Minibinder variants against a very-short-patch-repair endonuclease

The target is the very-short-patch-repair endonuclease from Flavobacteriaceae.

Target sequence: MHGEAKSDKFAFAEYLRKNATPEETKLWEYLKQRPKGYKFRRQHPFNDYILDFYCHRAKLSIEIDGPIHSTQKQYDKDRTSVINEYGISEIRFSNEEIRTNFRKVKETIIATITSITKNHSL

Starting minibinder sequence: DKPPSRRARKYIFVQLRGLIRAAKTERELDAIRAALKRGARSNNYGKKYLEFVLKIIELVYRFQKREIRRRAAQ

The predicted pose of the binder on its target:
């Protein structure tokens, strides 16, 4: 699979990984250490979408939000709807939260994982 | 001035891919690519936003061209 990507979606996902923003890089450096033993993948292809960070074991998608044009809001709602239909929880952080309040970002991620897996363990 | 946001990048990819995939021949594909580039340049995009859009047009063009050629070789 190395070299030529099989599809444009996978090539685009690779482009996103290679052209990560500083905020994406900062969050990834934390998530790649598998907090609480949970493995995350970045720019994970899913249906017609690419999830910023995805943990399958927790069914958790973590998105870094930014401003979008009003014509793009319906696409974003449709994406969230599809993700939810597959039982995937979604949490979102702004670039500013990543830059200036990263301790709280980490706390929120851990609390979310704990909440999700507590329900599964019961 | 700014590149598209994370969410906008993914939206742009899906839209451009949909338009490019309408091409069934290389002639149609080249025409659509040219029209998409003209449209992108005629918008009031900032420089970094335009650079991203043009890059995605080339990406989806390359993969669709490969697919058209693959079908022609069957």
């Amino acid at each position: 699979m190395h070299g030529e990507a099989k599809s444009d979606k996978f090539a685009f996902a690779e482009y996103l990984r290679k052209n990560a923003t500083p905020e994406e890089t900062k969050l990834w450096e934390y998530l790649k250490q598998r907090p609480k033993g949970y493995k995350f993948r970045r720019q994970h292809p899913f249906n017609d979408y690419i999830l910023d960070f995805y943990c399958h074991r927790a069914k958790l998608s973590i998105e870094i939000d930014g401003p979008i044009h009003s014509t793009q809001k319906q696409y974003d709602k449709d994406r969230t709807s599809v993700i939810n239909e597959y039982g995937i929880s979604e949490i979102r952080f702004s670039n500013e939260e990543i830059r200036t309040n990263f301790r709280k970002v980490k706390e929120t991620i851990i609390a979310t994982i704990t909440s999700i897996t507590k329900n599964h363990s019961l | 001035d700014k590149p598209p946001s994370r969410r906008a990048r993914k939206y742009i990819f899906v839209q451009l891919r949909g338009l490019i995939r309408a091409a069934k021949t290389e002639r149609e594909l080249d025409a659509i690519r040219a029209a998409l580039k003209r449209g992108a340049r005629s918008n009031n995009y900032g420089k970094k936003y335009l650079e991203f859009v043009l890059k995605i047009i080339e990406l989806v063009y390359r993969f669709q061209k490969r697919e058209i050629r693959r079908r022609a070789a069957q």

All structures and binding outcomes described here are computed predictions rather than measurements.

Round 1 makes the mutation V60→K in helix 3 of the binder, and predicted binding is far weaker than for the starting design. The valine only grazes target D8, so a lysine might seem well placed to pair with that acid, yet the variant cannot be placed on the target with any confidence. Losing so faint a contact hardly explains this. Possibly a long, charged side chain disturbs the local packing. The starting design remains the running best.

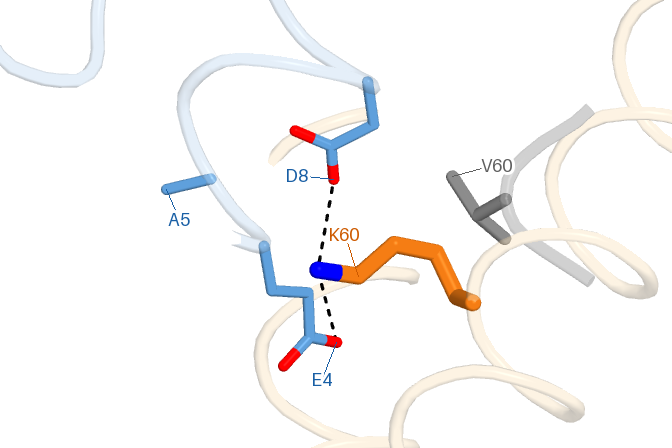
Binder V60→K beside target E4, A5 and D8, with the old side chain in gray, the new one in orange and target residues in blue. The close-ups each come from a single predicted structure, whose polar contacts are dashed; the text follows the consensus of the predictions, so the two can differ.

Round 2 tries V60→Y at the same position, and this variant is also expected to be a far weaker binder. The valine's light touch on target D8 again gives way to an uncertain complex. Tyrosine is uncharged, so charge cannot be the whole difficulty here, and its ring may simply need more room than there is. The valine stays.

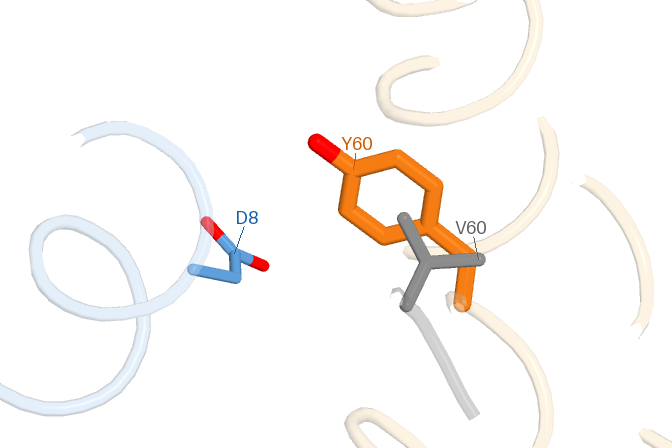
Binder V60→Y, shown with target D8.

In round 3 the mutation is R21→Q, in helix 1, and predicted binding is essentially unchanged. Arginine and glutamine both make only marginal contact with target D8, which suggests that the positive charge contributes little in this design. The mutation is not kept.

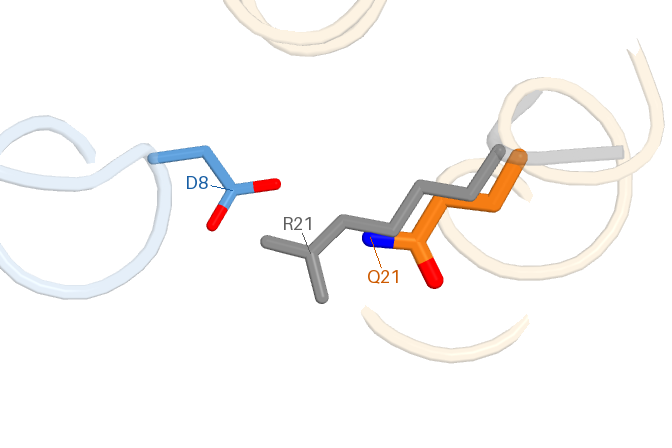
Binder R21→Q next to target D8.

Round 4 introduces A8→E in helix 1, and the result is expected to be a stronger binder. The alanine brushes target I68 and Q72, and the glutamate brushes only Q72. Elsewhere, binder R6 gains a hydrogen bond to the backbone of target L16, while binder S5 and F63 lose their packing against target G66 and A5, respectively. These contacts do not clearly account for the gain. An acid might steady this very basic stretch of the binder's helix, but that is conjecture. The variant becomes the running best.

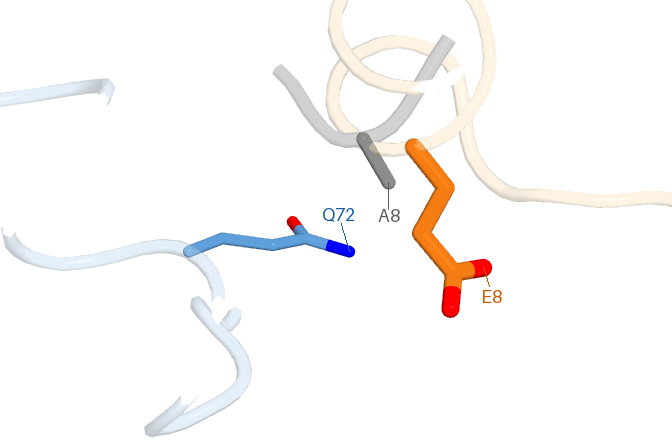
Binder A8→E, with target Q72 alongside.

Round 5 tests F13→I, also in helix 1. Predicted binding is far weaker. The phenylalanine rests against D8, K9 and F12 on a target helix, whereas the isoleucine variant has no reliable placement on the target. Both side chains are hydrophobic, so the likely difference is shape: a flat ring can span those residues and meet the aromatic target F12 in a way that a shorter, branched group cannot. Binder F13 is retained.

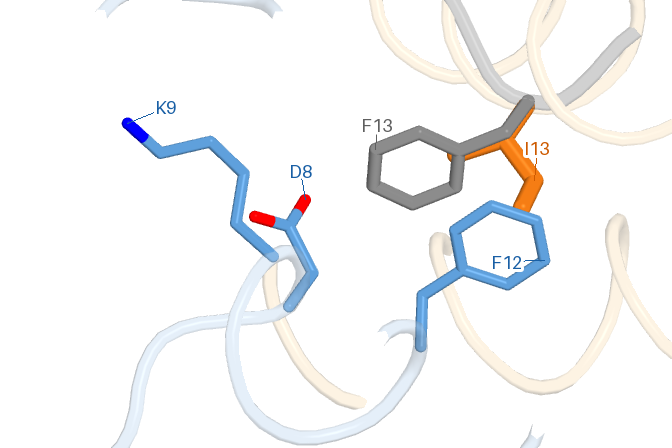
Binder F13→I, with the variant laid onto the earlier design's pose beside target D8, K9 and F12.

Round 6 makes V60→N, and predicted binding is much weaker than for the running best. Where the valine lies at the fringe of target D8, the asparagine leaves no trustworthy complex to inspect. Asparagine is close to valine in size, so bulk is not a sufficient explanation. Taken with lysine and tyrosine, it suggests that this position needs a side chain that is both compact and nonpolar. The mutation is dropped.

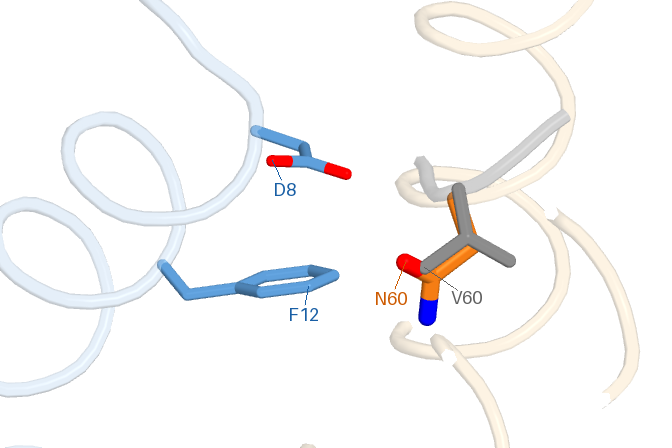
Binder V60→N near target D8 and F12.

Round 7 brings R9→A to helix 1, giving what is expected to be a far stronger binder. The arginine's hydrogen bond to target Y15 disappears, and the alanine just reaches target F12. Meanwhile binder R21 forms a salt bridge with target D8, and binder F63 regains its packing on target A5. One reading is that a long, charged side chain beside these target rings costs more than its hydrogen bond returns, while alanine, a good helix former, lets the surfaces settle together. The running best now carries A8→E and R9→A.

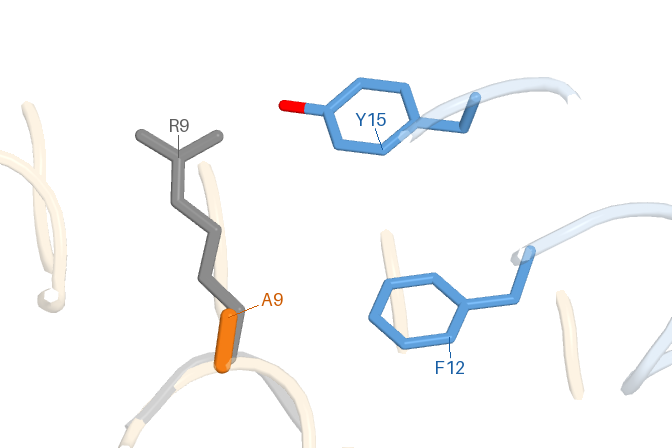
Binder R9→A, shown with target F12 and Y15.

Round 8 reverses a charge in helix 1 with K10→D, and predicted binding becomes far weaker. The lysine uses its whole length, packing against target L16 and I50, hydrogen bonding to Q43 and the backbone of I50, and forming a salt bridge with D52. The aspartate instead lies against target Y75 and pairs with target R79, whose like charge sits close to the lysine.

The neighbors rearrange too. Binder S5 shifts its packing from target P67 to G66, binder R6 loses its hydrogen bond to the target L16 backbone and its packing on T21, and binder R7 picks up salt bridges to target D52 and E63. The new ion pairs apparently cannot replace the lysine's reach and network of polar contacts, so K10 stays.

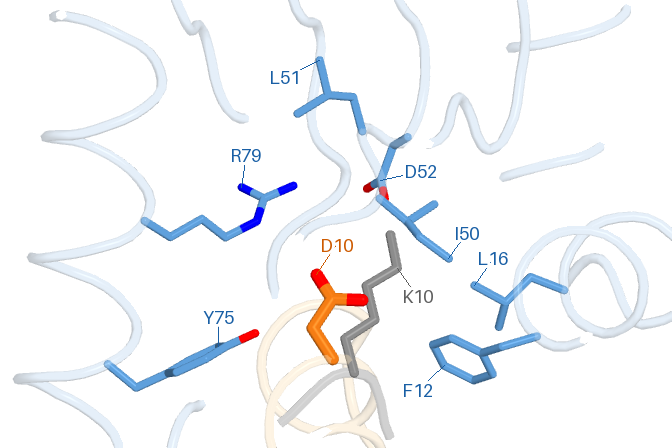
Binder K10→D among target F12, L16, I50, L51, D52, Y75 and R79.

Round 9 puts K55→F into helix 3, and predicted binding is stronger. The lysine scarcely meets target Y15, but the phenylalanine packs against it, plausibly because one ring offers a broad nonpolar surface to another. Binder V60 also settles against target D8, while the salt bridge from binder R21 to that aspartate is lost. K55→F joins A8→E and R9→A in the running best.

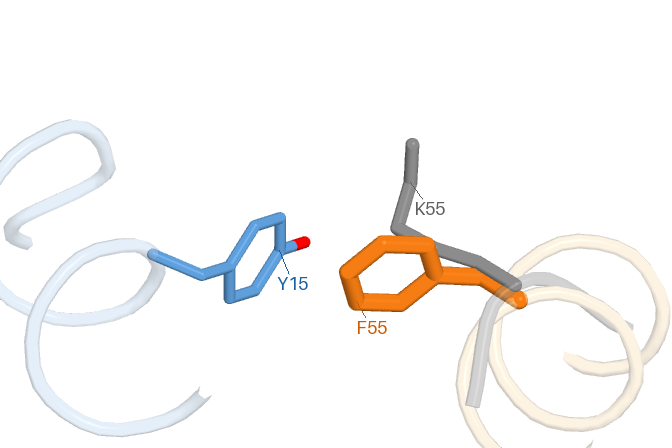
Binder K55→F beside target Y15.

Round 10 removes a helix 1 side chain with R6→G. The variant is expected to bind about as well as the running best. The arginine hydrogen bonds to the backbones of target L16 and N19, lies against L16, T21 and E24, and forms a salt bridge with E24. Glycine keeps only a trace of contact with E24, and binder S5 loses its hydrogen bond to the backbone of target P67. The contacts do not explain why so much can go at so little cost. The running best keeps R6.

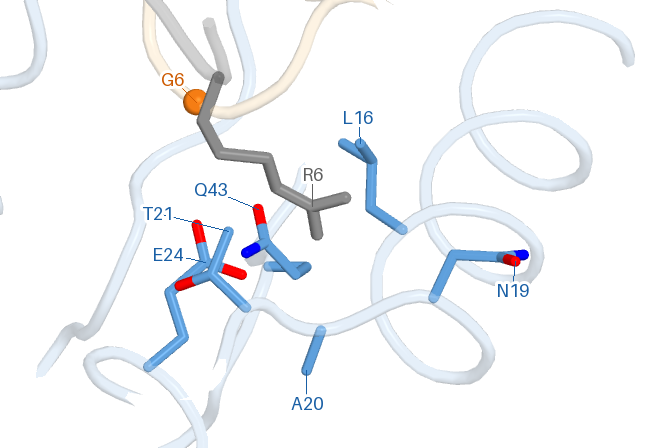
Binder R6→G with target L16, N19, A20, T21, E24 and Q43.

In round 11 the mutation is F55→V, which is expected to make a weaker binder. Valine still packs against target Y15, but presumably covers less of the ring than phenylalanine does. Binder L59 adds packing on target D8 and A11, and binder R21 recovers its salt bridge to D8, while binder V60 loses its packing there. Those additions do not make up the difference, and F55 is retained.

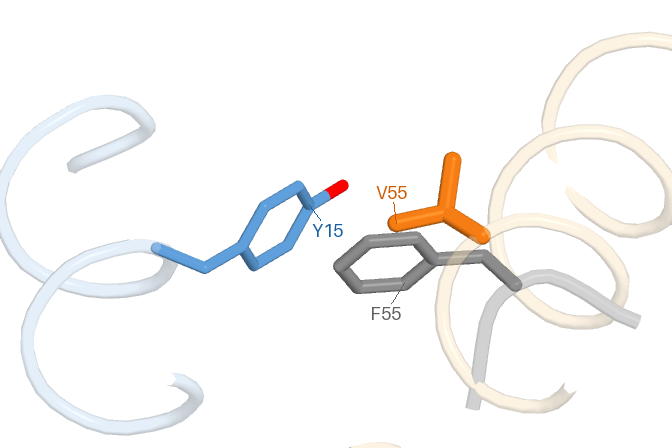
Binder F55→V next to target Y15.

Round 12 tries R66→K in helix 3, and predicted binding holds about level. The arginine donates a hydrogen bond to the backbone of target K6, whereas the lysine keeps the charge but finds no lasting partner on the target. That bond to a target loop appears to be worth little. The running best is unchanged.

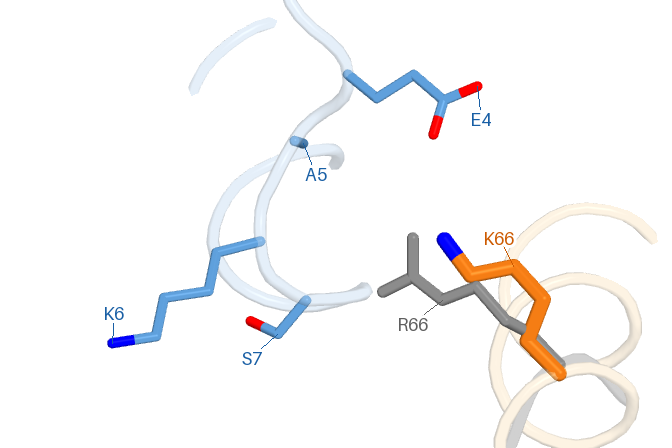
Binder R66→K near target E4, A5, K6 and S7.

Round 13 reverses the charge at that position with R66→E, again with no appreciable change in predicted binding. The hydrogen bond to the target K6 backbone goes, and the glutamate makes no persistent contact in its place. Since either charge is tolerated, position 66 is probably peripheral to the interface. The arginine stays.

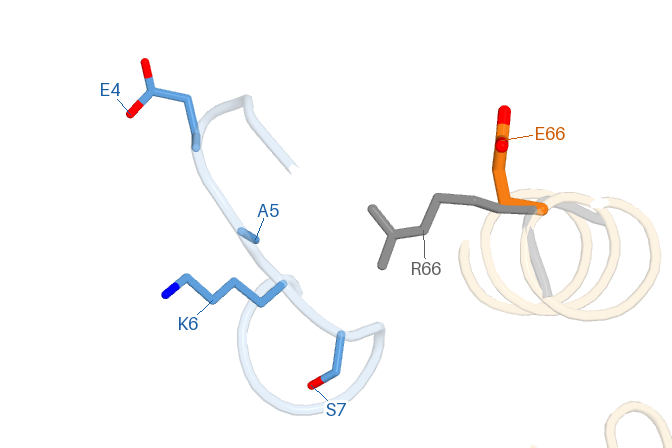
Binder R66→E, shown with target E4, A5, K6 and S7.

Round 14 makes V60→I, and the variant is expected to be neither a clearly stronger nor a clearly weaker binder. The valine now packs on target D8, which the isoleucine only skims. Binder R21 gains its salt bridge to D8, and binder R66 loses its hydrogen bond to the target K6 backbone. Tolerance of isoleucine, set against lysine, tyrosine and asparagine in earlier backgrounds, supports the idea that a modest, branched hydrocarbon matters more here than the contact with D8 itself. The running best keeps valine.

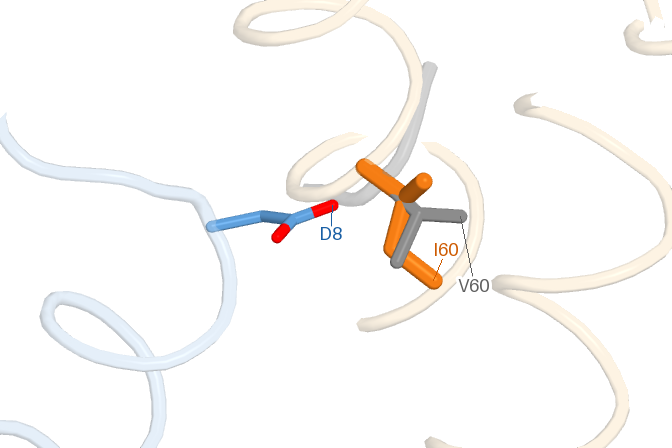
Binder V60→I beside target D8.

Round 15 tests F63→I in helix 3, and predicted binding is far weaker. The phenylalanine spreads over target A5, S7, D8 and A11, while the isoleucine retains only D8. The effect reaches helix 1, where binder F13 and R17 both stop packing on target D8 and R17 loses its salt bridge to it. Binder R66 pairs with that aspartate instead. The cost may therefore come from a wider rearrangement around D8 as well as from the smaller footprint. The mutation is discarded.

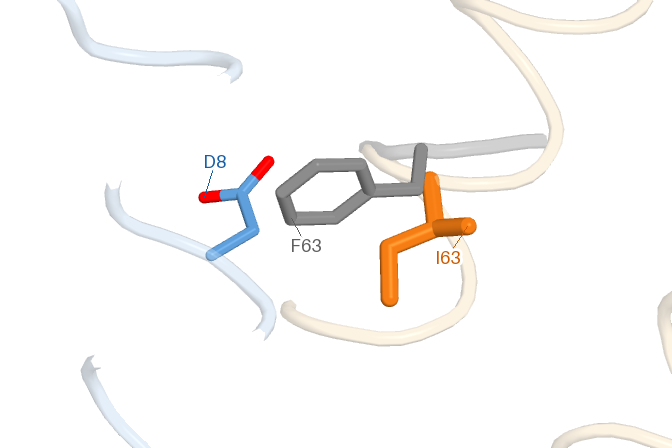
Binder F63→I at target D8, with the old binder laid onto the new pose.

Round 16 places an acid at the same site with F63→E. Predicted binding is about the same as for the running best. The glutamate gives up the ring's packing on target A5 and A11, but lies against S7 and D8 and hydrogen bonds to the D8 backbone, despite their like charges. Binder K10 and V14 gain packing on target F12 and Y49, respectively, and binder R17 comes near the positive charge of target K9.

So position 63 does not require a ring. Phenylalanine and glutamate both preserve the helix 1 contacts with target D8, perhaps because both extend outward without isoleucine's branch next to the backbone. F63 remains in the running best.

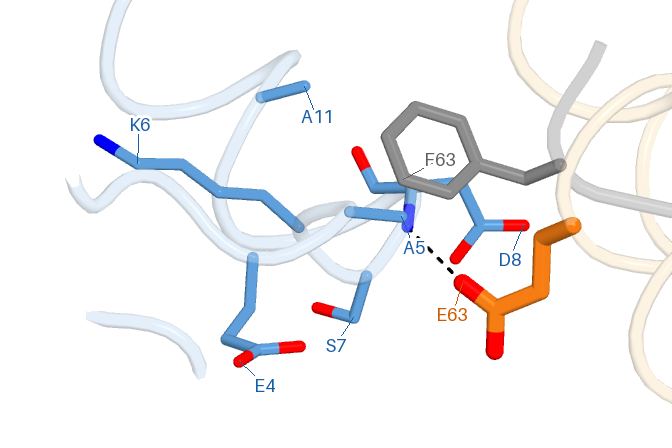
Binder F63→E among target E4, A5, K6, S7, D8 and A11.

Round 17 introduces F52→A in helix 3, and the variant is expected to be a weaker binder. The phenylalanine packs against both target F12 and Y15, whereas the alanine hardly reaches Y15. Binder R21 gains a salt bridge to target D8 and binder L59 gains packing on target A11, while binder V60 loses its packing on D8. The likeliest cause of the decline is the gap left in the aromatic cluster, and F52 is kept.

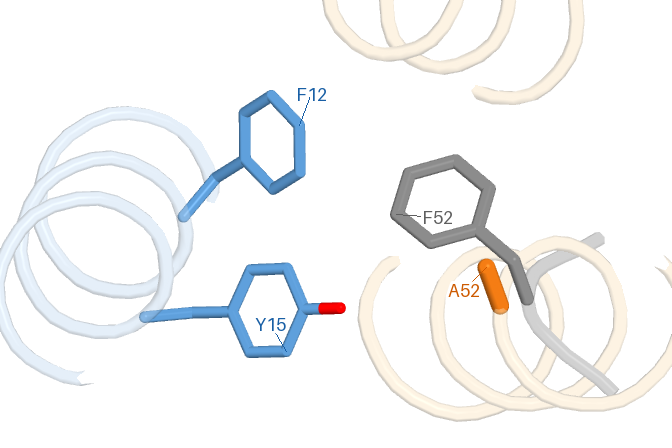
Binder F52→A with target F12 and Y15.

The best design overall is the one from round 9, carrying A8→E, R9→A and K55→F. It is expected to be a far stronger binder than the starting design, and its interface is predicted with confidence.

Final sequence: DKPPSRREAKYIFVQLRGLIRAAKTERELDAIRAALKRGARSNNYGKKYLEFVLFIIELVYRFQKREIRRRAAQ

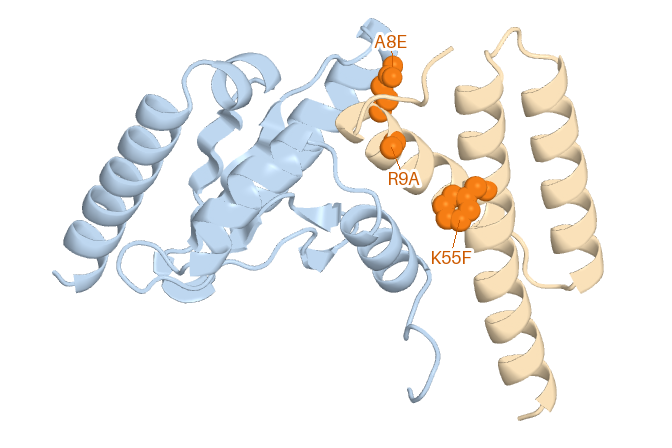
The whole final complex, with the target in pale blue, the binder in pale orange and the side chains from A8→E, R9→A and K55→F as orange spheres.

Against this target, the predictions favor a binder that covers the helix bearing target D8, F12 and Y15 with well-fitted nonpolar side chains. Phenylalanine is preferred over the alternatives tried at binder positions 13, 52 and 55, most sharply at 13. Beside that cluster, position 9 does much better with alanine than with arginine. The clearest polar anchor is binder K10, which reaches target Q43, I50 and D52. Glutamate is favored over alanine at binder position 8, though it makes little direct contact.

On helix 3 of the binder, the predictions favor valine or isoleucine at position 60 and accept phenylalanine or glutamate at 63. Binder positions 6, 21 and 66 tolerate the mutations tried, even where these remove hydrogen bonds or a salt bridge. Binder S5, R7, Y11, V14, R17, I56 and L59 also contact the target, but their importance is untested. The changes to avoid, as far as predicted binding goes, are aspartate at 10, smaller aliphatic side chains in place of the rings at 13, 52 and 55, lysine, tyrosine or asparagine at 60, and isoleucine at 63.